Researcher: The target is a SnoaL-like domain-containing protein from Bradyrhizobium: MNHDKVMHDVRAFLELWAQTFNSHKEHLVSLYADDALLHGTSSSTLYMGLEEIRTYFQGAAIVKFDKWYCVRLVIDIVMIVGKYVFSQTRDGEHVTTPARFTFVLRRQDGAWKILHHHSSVSPPCS

The starting antibody Fv, numbered sequentially along each chain, is: VH: QVQLVQSGAEVKKPGASVKVSCKAFGYSLIYSSIHWVRQAPGQGLEWVGWILFFLNVTNYAQKFQGRVTMTRDTSISTAYMELSRLRSDDTAVYYCARLGLVDPEESIWGQGTMVTVSS VL: DIQMTQSPSSVSASVGDRVTIACRASESIFFFLNWYQQRPGKAPQLLIYAASDLASGVPSRFSGSGSGTDFTLTINSLQPEDFATYYCQQVLPKHWTFGGGTKLEIK

Backbone model:
Amino acid sequence: MNHDKVMHDVRAFLELWAQTFNSHKEHLVSLYADDALLHGTSSSTLYMGLEEIRTYFQGAAIVKFDKWYCVRLVIDIVMIVGKYVFSQTRDGEHVTTPARFTFVLRRQDGAWKILHHHSSVSPPCS
Amino acid sequence: QVQLVQSGAEVKKPGASVKVSCKAFGYSLIYSSIHWVRQAPGQGLEWVGWILFFLNVTNYAQKFQGRVTMTRDTSISTAYMELSRLRSDDTAVYYCARLGLVDPEESIWGQGTMVTVSS
Amino acid sequence: DIQMTQSPSSVSASVGDRVTIACRASESIFFFLNWYQQRPGKAPQLLIYAASDLASGVPSRFSGSGSGTDFTLTINSLQPEDFATYYCQQVLPKHWTFGGGTKLEIK
């Protein structure tokens, strides 16, 4: 698969992830590989496999991707690093959580899926 | 280069149904959402709904709940919108579009399909 | 569904003028707001996303601002090609909504 097609797929995948997170969180686990590992922004727990990962994605937060970069590690594995912002309304107040992420995507059987997802709160600016 | 090509104009009587197709050419739409937007003559844009291709999951505008069905066929990169129990105020151009959140610059629109509902 | 109210519904202006178009959401949409330009007989084209980010190829005379419920599109120094209809669109989860549109006409 050539570089331009990989980059197109990656952009489209991030769109899918964001749209699913924002509107259909219950389906988000379908974007993860069976052996995926997740470190979420709001938990110190390492979530291993789909059963555990399903339990992580809860609540009413919505996400917006910011800048990100993609590195092809091998033909069927890419690493995406970047920033996104979570937003939600809590007791009438808007709460935002800027975060940094890494996705490792593995392509298998014609589909990209998340093999690893790390998310951490961005440090405060000084 | 991705293009969205829609099926041709339709003339329908009130009470009938219409099914508009939207075929993608170029890169795969497997990870894309397809939106349907309509515009009555001389009027503004109205969002009808969207379908996530990969998950086959849909959301419809409240106004169209119960009358619209959006489907897709991944093997031919085609999305469909079916609107039932047509009435004269459903007369509009119906657009399909791939609208981006992460990279909105890659948003593309189909050419539009005129649906006319008259007795 | 979230209601999007645009004002004015139309505006007459001359080449070189500065024009401001407002868009209000019925509840907070944070920064999930797009602006589109539509010329007669054409499909809409994206101008601005995430309230303030210019789409590729859009001239710098266009700018967007706002967050929460109140948003503004500004066109500095109008050009002949800018006479068109402009729509805001909220893109919050599940259900998306367009504003009613603002027609920009030559004076």

Modeller: Every structure and outcome here is a computed prediction, and none is a laboratory measurement.

Researcher: What does heavy-chain Val57→Thr, in CDR-H2, do in the first round?

Modeller: It is expected to reduce affinity sharply. Valine rests against target His24 and His27, whereas the threonine variant cannot be placed reliably on the target. The two side chains have similar shapes, so the likely cost is exchanging a methyl for a hydroxyl beside those rings. The starting design remains the incumbent.

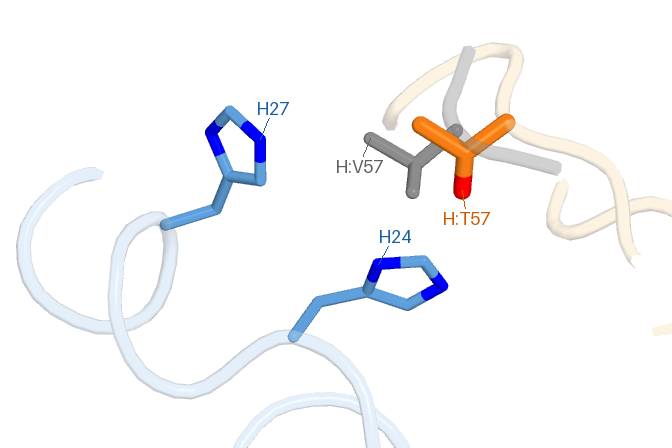
Heavy-chain Val57→Thr is shown with target His24 and His27, with the old side chain gray, the new one orange and target residues blue. Here and below, any dashes link polar atoms that lie close in one sampled model; the text goes by what most predictions agree on, which may be fewer bonds.

Researcher: What about heavy-chain Gly100→Asp, in CDR-H3?

Modeller: Predicted binding is reduced, so glycine stays. It only grazes target Glu15, and aspartate would bring a negative charge near that acid. Repulsion is plausible, though the variant has no dependable structure to check this against.

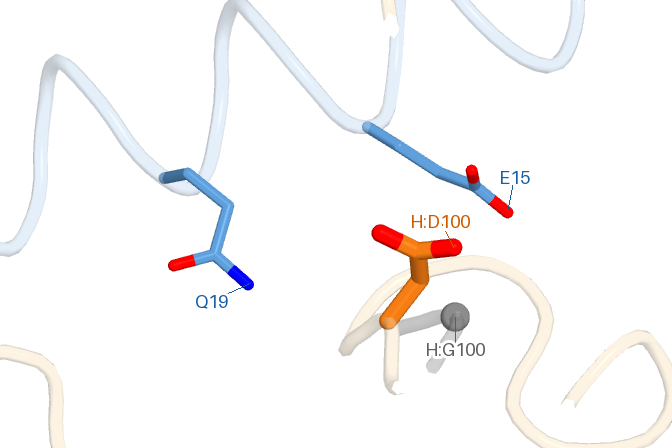
Heavy-chain Gly100→Asp is shown with target Glu15 and Gln19.

Researcher: And heavy-chain Gly100→Leu?

Modeller: The predicted effect is strongly positive, and this becomes the incumbent. Leucine packs against target Glu15, probably filling space that glycine leaves empty. Glutamate has a hydrocarbon stem, so a nonpolar neighbour can suit it. Elsewhere, heavy-chain Leu55 gains contact with target His27, while heavy-chain Asn59 and Asp103 lose their packing against target His24 and Arg11, respectively. That aspartate also comes close to the like charge of Glu15, a cost the gains apparently outweigh.

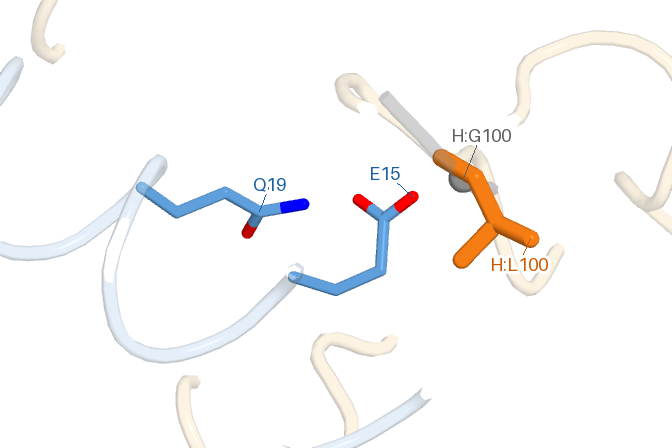
Heavy-chain Gly100→Leu is shown with target Glu15 and Gln19.

Researcher: How does heavy-chain Ser28→Arg, in CDR-H1, fare?

Modeller: It is expected to reduce affinity, and serine is kept. Both residues merely brush target His8, so the long, charged side chain finds no new partner. The contacts do not explain the decline.

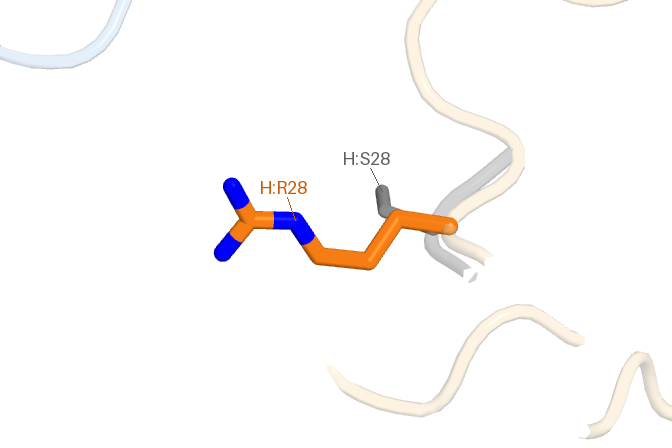
Heavy-chain Ser28→Arg is shown, with no target residue near enough to be drawn.

Researcher: The next round is heavy-chain Thr58→Met/Leu99→Phe, in CDR-H2 and CDR-H3. What happens?

Modeller: The predicted effect is negative, and neither mutation is kept. Methionine just reaches target His24, where threonine has no consistent contact. Leu99 makes a backbone hydrogen bond to target Gln19, which phenylalanine gives up for a glancing contact with Glu15. Heavy-chain Leu101 also loses its packing against Gln19, and heavy-chain Asp103 trades its backbone bond to Glu15 for packing against target Arg11. The ring may displace CDR-H3, but the two mutations cannot be judged separately.

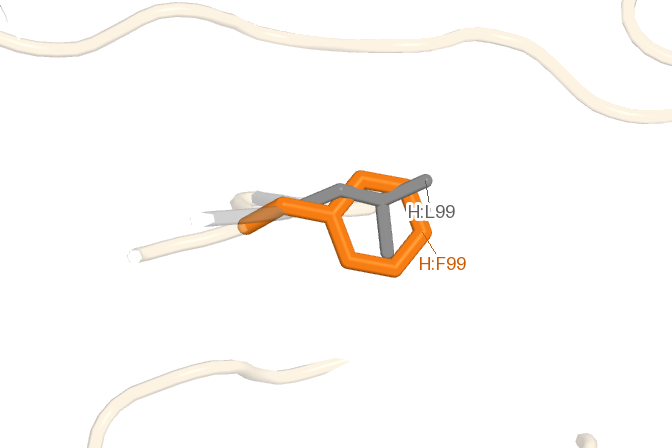
Heavy-chain Leu99→Phe is shown, with no target residue near enough to be drawn.

Researcher: What comes of heavy-chain Tyr27→Trp/Val102→Tyr, in CDR-H1 and CDR-H3?

Modeller: Predicted binding is reduced, so the incumbent stands. Tryptophan keeps tyrosine's contact with target His8 but loses Lys5. At heavy-chain position 102, tyrosine retains the packing and backbone bond to target Glu15, exchanges Leu14 and Phe65 for Ala18 and Lys64, and adds hydrogen bonds to Asn22 and the Val63 backbone. Meanwhile, heavy-chain Leu101 again loses target Gln19, and heavy-chain Asp103 its backbone bond to Glu15. New hydrogen bonds may not repay the loss of valine's nonpolar fit, although either mutation could be responsible.

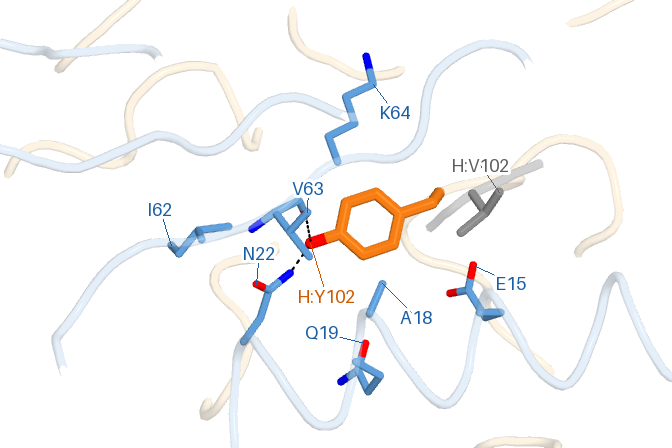
Heavy-chain Val102→Tyr is shown with target residues including Glu15, Ala18, Asn22, Val63 and Lys64.

Researcher: What does heavy-chain Leu99→Gly do on its own?

Modeller: It is expected to reduce affinity greatly, and leucine stays. Leucine bonds to target Gln19 through its backbone, which glycine could do in principle, yet no convincing bound arrangement emerges. The leucine side chain may hold CDR-H3 in shape, with glycine too flexible and the earlier phenylalanine perhaps too bulky.

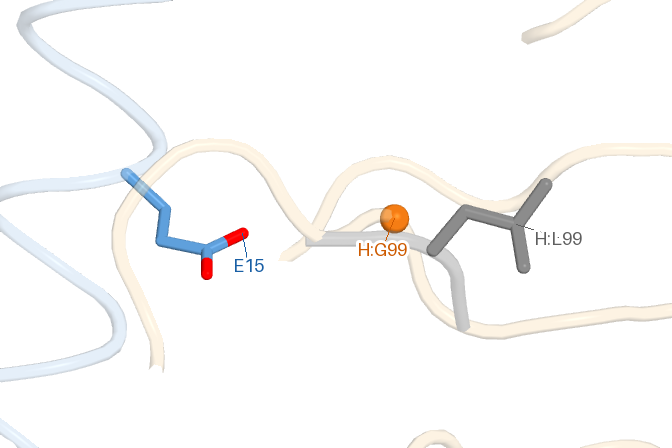
Heavy-chain Leu99→Gly is shown with target Glu15.

Researcher: And at the next position, heavy-chain Leu100→Ile?

Modeller: The predicted effect is negative, so leucine is retained. Both isomers lie against target Glu15. With isoleucine, however, heavy-chain Leu101 loses its packing against target Gln19, and heavy-chain Asp103 its backbone bond to Glu15. Gains elsewhere, including a hydrogen bond from heavy-chain Arg98 to target His8, apparently fall short. Isoleucine branches closer to the backbone and may shift the loop, which suggests that shape matters here as well as hydrophobicity.

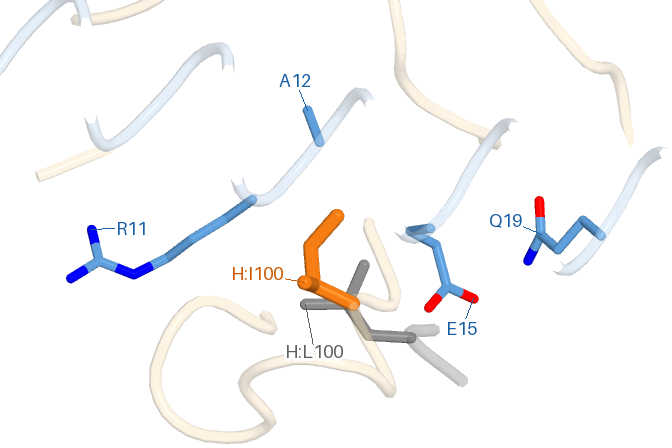
Heavy-chain Leu100→Ile is shown with target Arg11, Ala12, Glu15 and Gln19.

Researcher: How about light-chain Pro93→Gly, in CDR-L3?

Modeller: Predicted binding is greatly improved, making this the incumbent. Proline sits against target Asn22, Ser23 and Ile62, while glycine only skims the first two. Its neighbour, light-chain Lys94, gains contact with target His24. Removing the rigid ring may let the loop settle more comfortably, though the contacts alone hardly account for so large an effect.

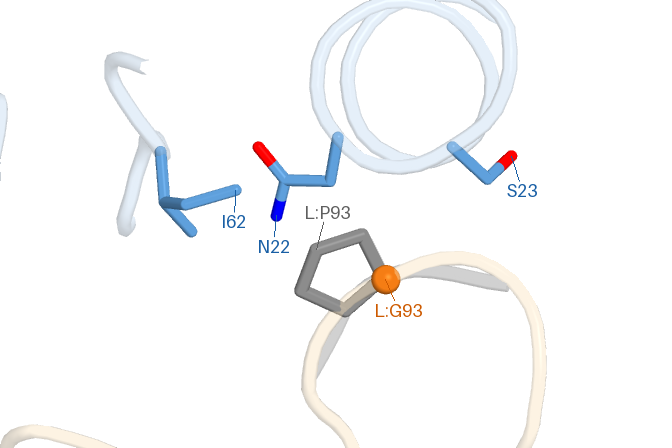
Light-chain Pro93→Gly is shown with target Asn22, Ser23 and Ile62.

Researcher: What follows from light-chain Lys94→Val, in the same loop?

Modeller: That is expected to reduce affinity, and lysine stays. Lysine spans target Ser23 and His24, whereas valine reaches only Ser23. Heavy-chain Leu101 picks up target Ala18, but that seems not to compensate for the shorter reach.

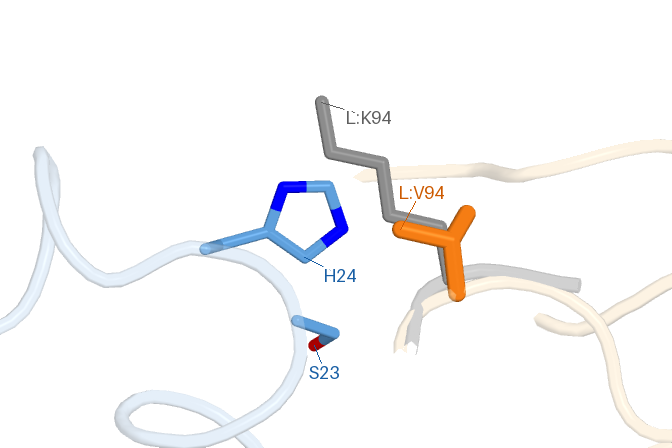
Light-chain Lys94→Val is shown with target Ser23 and His24.

Researcher: What about heavy-chain Tyr27→Phe/light-chain Phe30→Leu, in CDR-H1 and CDR-L1?

Modeller: Together they have a negative predicted effect, and both are dropped. Without its hydroxyl, heavy-chain residue 27 no longer rests consistently on target His8. The light-chain leucine keeps phenylalanine's contacts with target Ser87 and His94 but loses Gln88. Each mutation gives something up, so this round cannot say which matters.

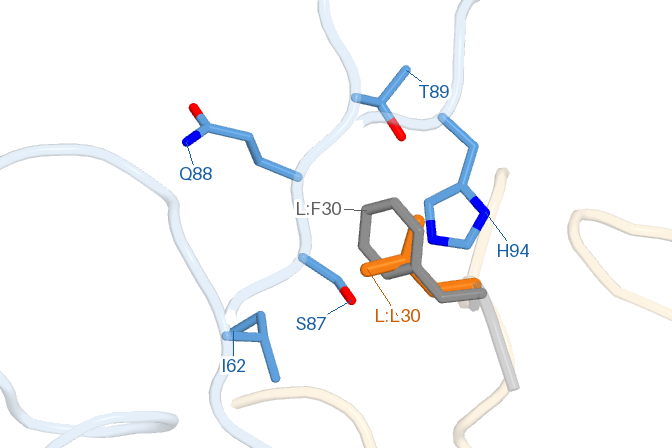
Light-chain Phe30→Leu is shown with target Ile62, Ser87, Gln88, Thr89 and His94.

Researcher: And heavy-chain Leu52→Ile/light-chain Phe31→Asp, in CDR-H2 and CDR-L1?

Modeller: The pair is expected to enhance affinity, and both enter the incumbent. Light-chain Phe31 simply leans on target Lys64, while aspartate forms a salt bridge with it. The heavy-chain isoleucine exchanges leucine's packing against target Leu16 for faint contacts with Leu16, Ser23 and His24. Light-chain Phe30 gains target Ile62, while light-chain Phe32 and Ala50 lose their packing against target Val63 and Lys64, respectively. Charge pairing is an attractive explanation, but neither mutation is tested alone.

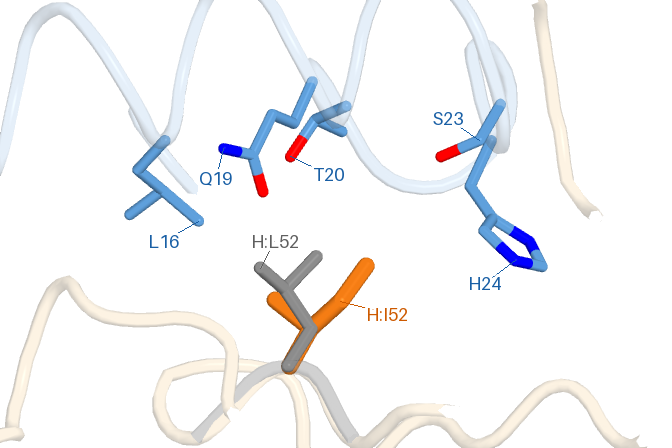
Heavy-chain Leu52→Ile is shown with target Leu16, Gln19, Thr20, Ser23 and His24.

Researcher: What does light-chain Ala50→Ser do in CDR-L2?

Modeller: Predicted binding is essentially unchanged, so alanine stays. Serine turns a marginal contact with target Lys64 into a hydrogen bond, while light-chain Phe30 loses target Ile62. A lysine already paired with aspartate may gain little from another polar partner, especially one that must shed water to bond.

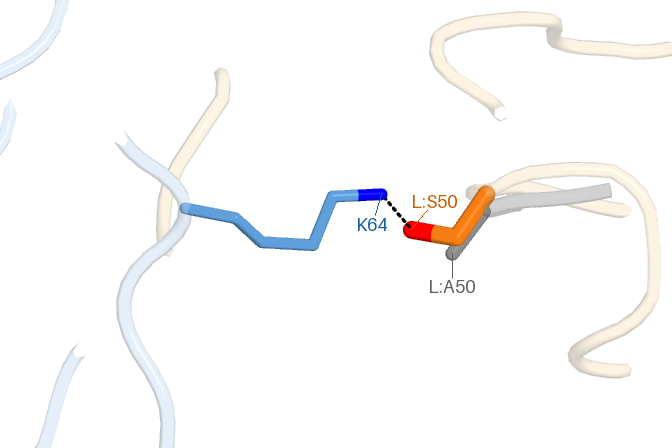
Light-chain Ala50→Ser is shown with target Lys64.

Researcher: How does light-chain Phe30→Ser compare?

Modeller: The predicted effect is about neutral, and the incumbent holds. Phenylalanine covers target Ile62, Ser87, Gln88 and His94, while serine scarcely reaches His94. The ring's packing appears to contribute less than its extent suggests.

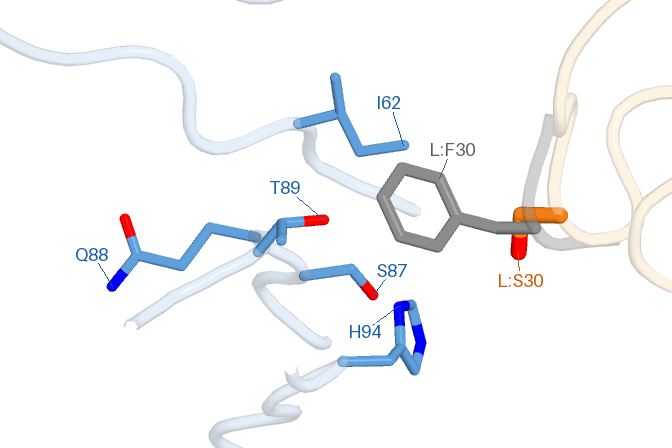
Light-chain Phe30→Ser is shown with target Ile62, Ser87, Gln88, Thr89 and His94.

Researcher: And light-chain Phe30→Thr?

Modeller: Again, little change in affinity is expected, and phenylalanine remains. Threonine replaces the ring's packing with passing contacts to target Ile62 and His94. Tolerance of both small polar residues hints that heavy-chain Tyr27→Phe was the costly half of the earlier pair, although that round involved leucine here and a different incumbent.

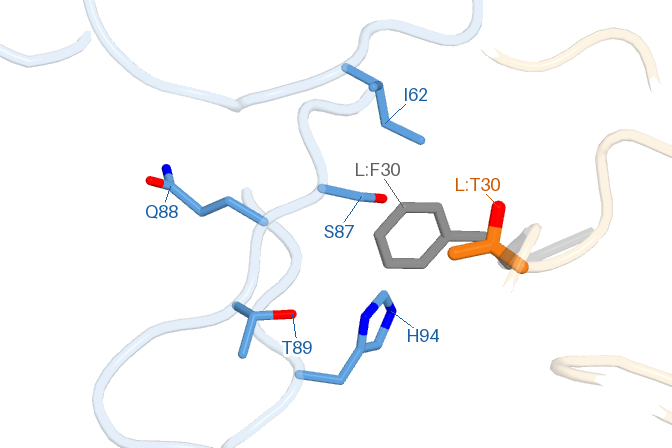
Light-chain Phe30→Thr is shown with target Ile62, Ser87, Gln88, Thr89 and His94.

Researcher: What happens with heavy-chain Trp50→Asn, in CDR-H2?

Modeller: Predicted binding stays about the same, and tryptophan is kept. Its ring lies against target Gln19 and Ser23, whereas asparagine makes no lasting contact. Covering these polar residues may be worth little, but the contacts do not settle why the loss is tolerated.

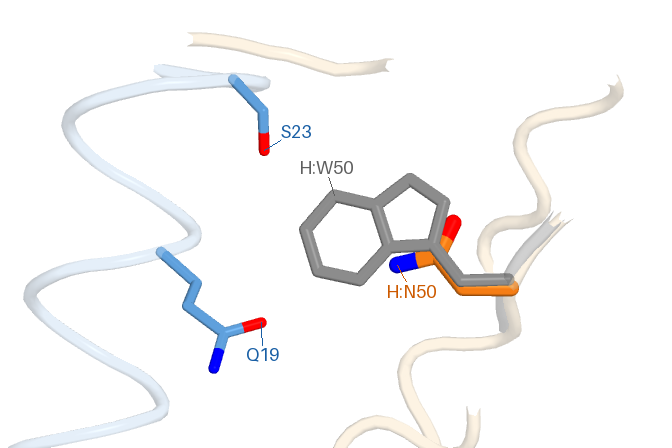
Heavy-chain Trp50→Asn is shown with target Gln19 and Ser23.

Researcher: Which design comes out best overall?

Modeller: It carries heavy-chain Leu52→Ile/Gly100→Leu and light-chain Phe31→Asp/Pro93→Gly, and its predicted binding is greatly improved over the start, with a confidently modelled interface. Its sequence is: VH: QVQLVQSGAEVKKPGASVKVSCKAFGYSLIYSSIHWVRQAPGQGLEWVGWIIFFLNVTNYAQKFQGRVTMTRDTSISTAYMELSRLRSDDTAVYYCARLLLVDPEESIWGQGTMVTVSS VL: DIQMTQSPSSVSASVGDRVTIACRASESIFDFLNWYQQRPGKAPQLLIYAASDLASGVPSRFSGSGSGTDFTLTINSLQPEDFATYYCQQVLGKHWTFGGGTKLEIK

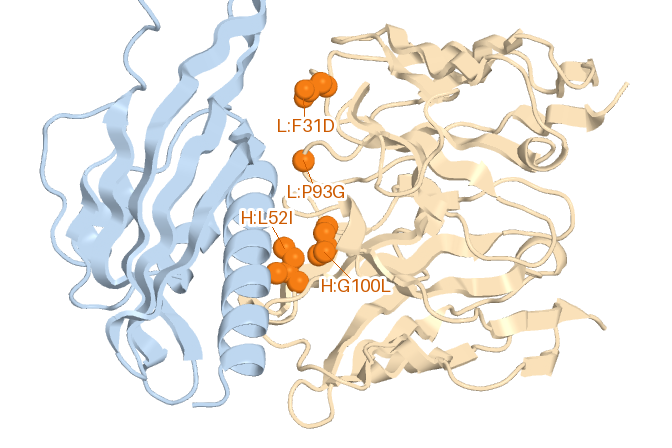
The whole final complex is shown with the target pale blue, the binder pale orange and the side chains that differ from the start as orange spheres.

Researcher: What does this target want from a binder?

Modeller: The predictions favor a CDR-H3 that grips target Glu15 and Gln19 through backbone hydrogen bonds and aliphatic packing. That means leucines at heavy-chain positions 99 to 101 and valine at 102, followed by Asp103 pairing with target Arg11. They also favor nonpolar heavy-chain Val57 against target His24 and His27, and probably heavy-chain Tyr27 against target His8. Heavy-chain Tyr31 packs broadly around target Phe13, Leu16 and Trp112, although it is never varied, and neither are heavy-chain Leu101 and Asp103.

In the light chain, the preference is for flexible Gly93 beside long Lys94, which reaches target Ser23 and His24. Light-chain Asp31 opposite target Lys64 is favored too, with evidence only in combination with heavy-chain Ile52. Light-chain position 30 and heavy-chain position 50 each tolerate a smaller polar residue.

The predictions argue against threonine at heavy-chain 57, glycine at 99, arginine at 28, and glycine, aspartate or isoleucine at 100, as well as proline at light-chain 93 and valine at 94. Aromatic residues at heavy-chain 99 and 102 are suspect, though each is seen only alongside another mutation.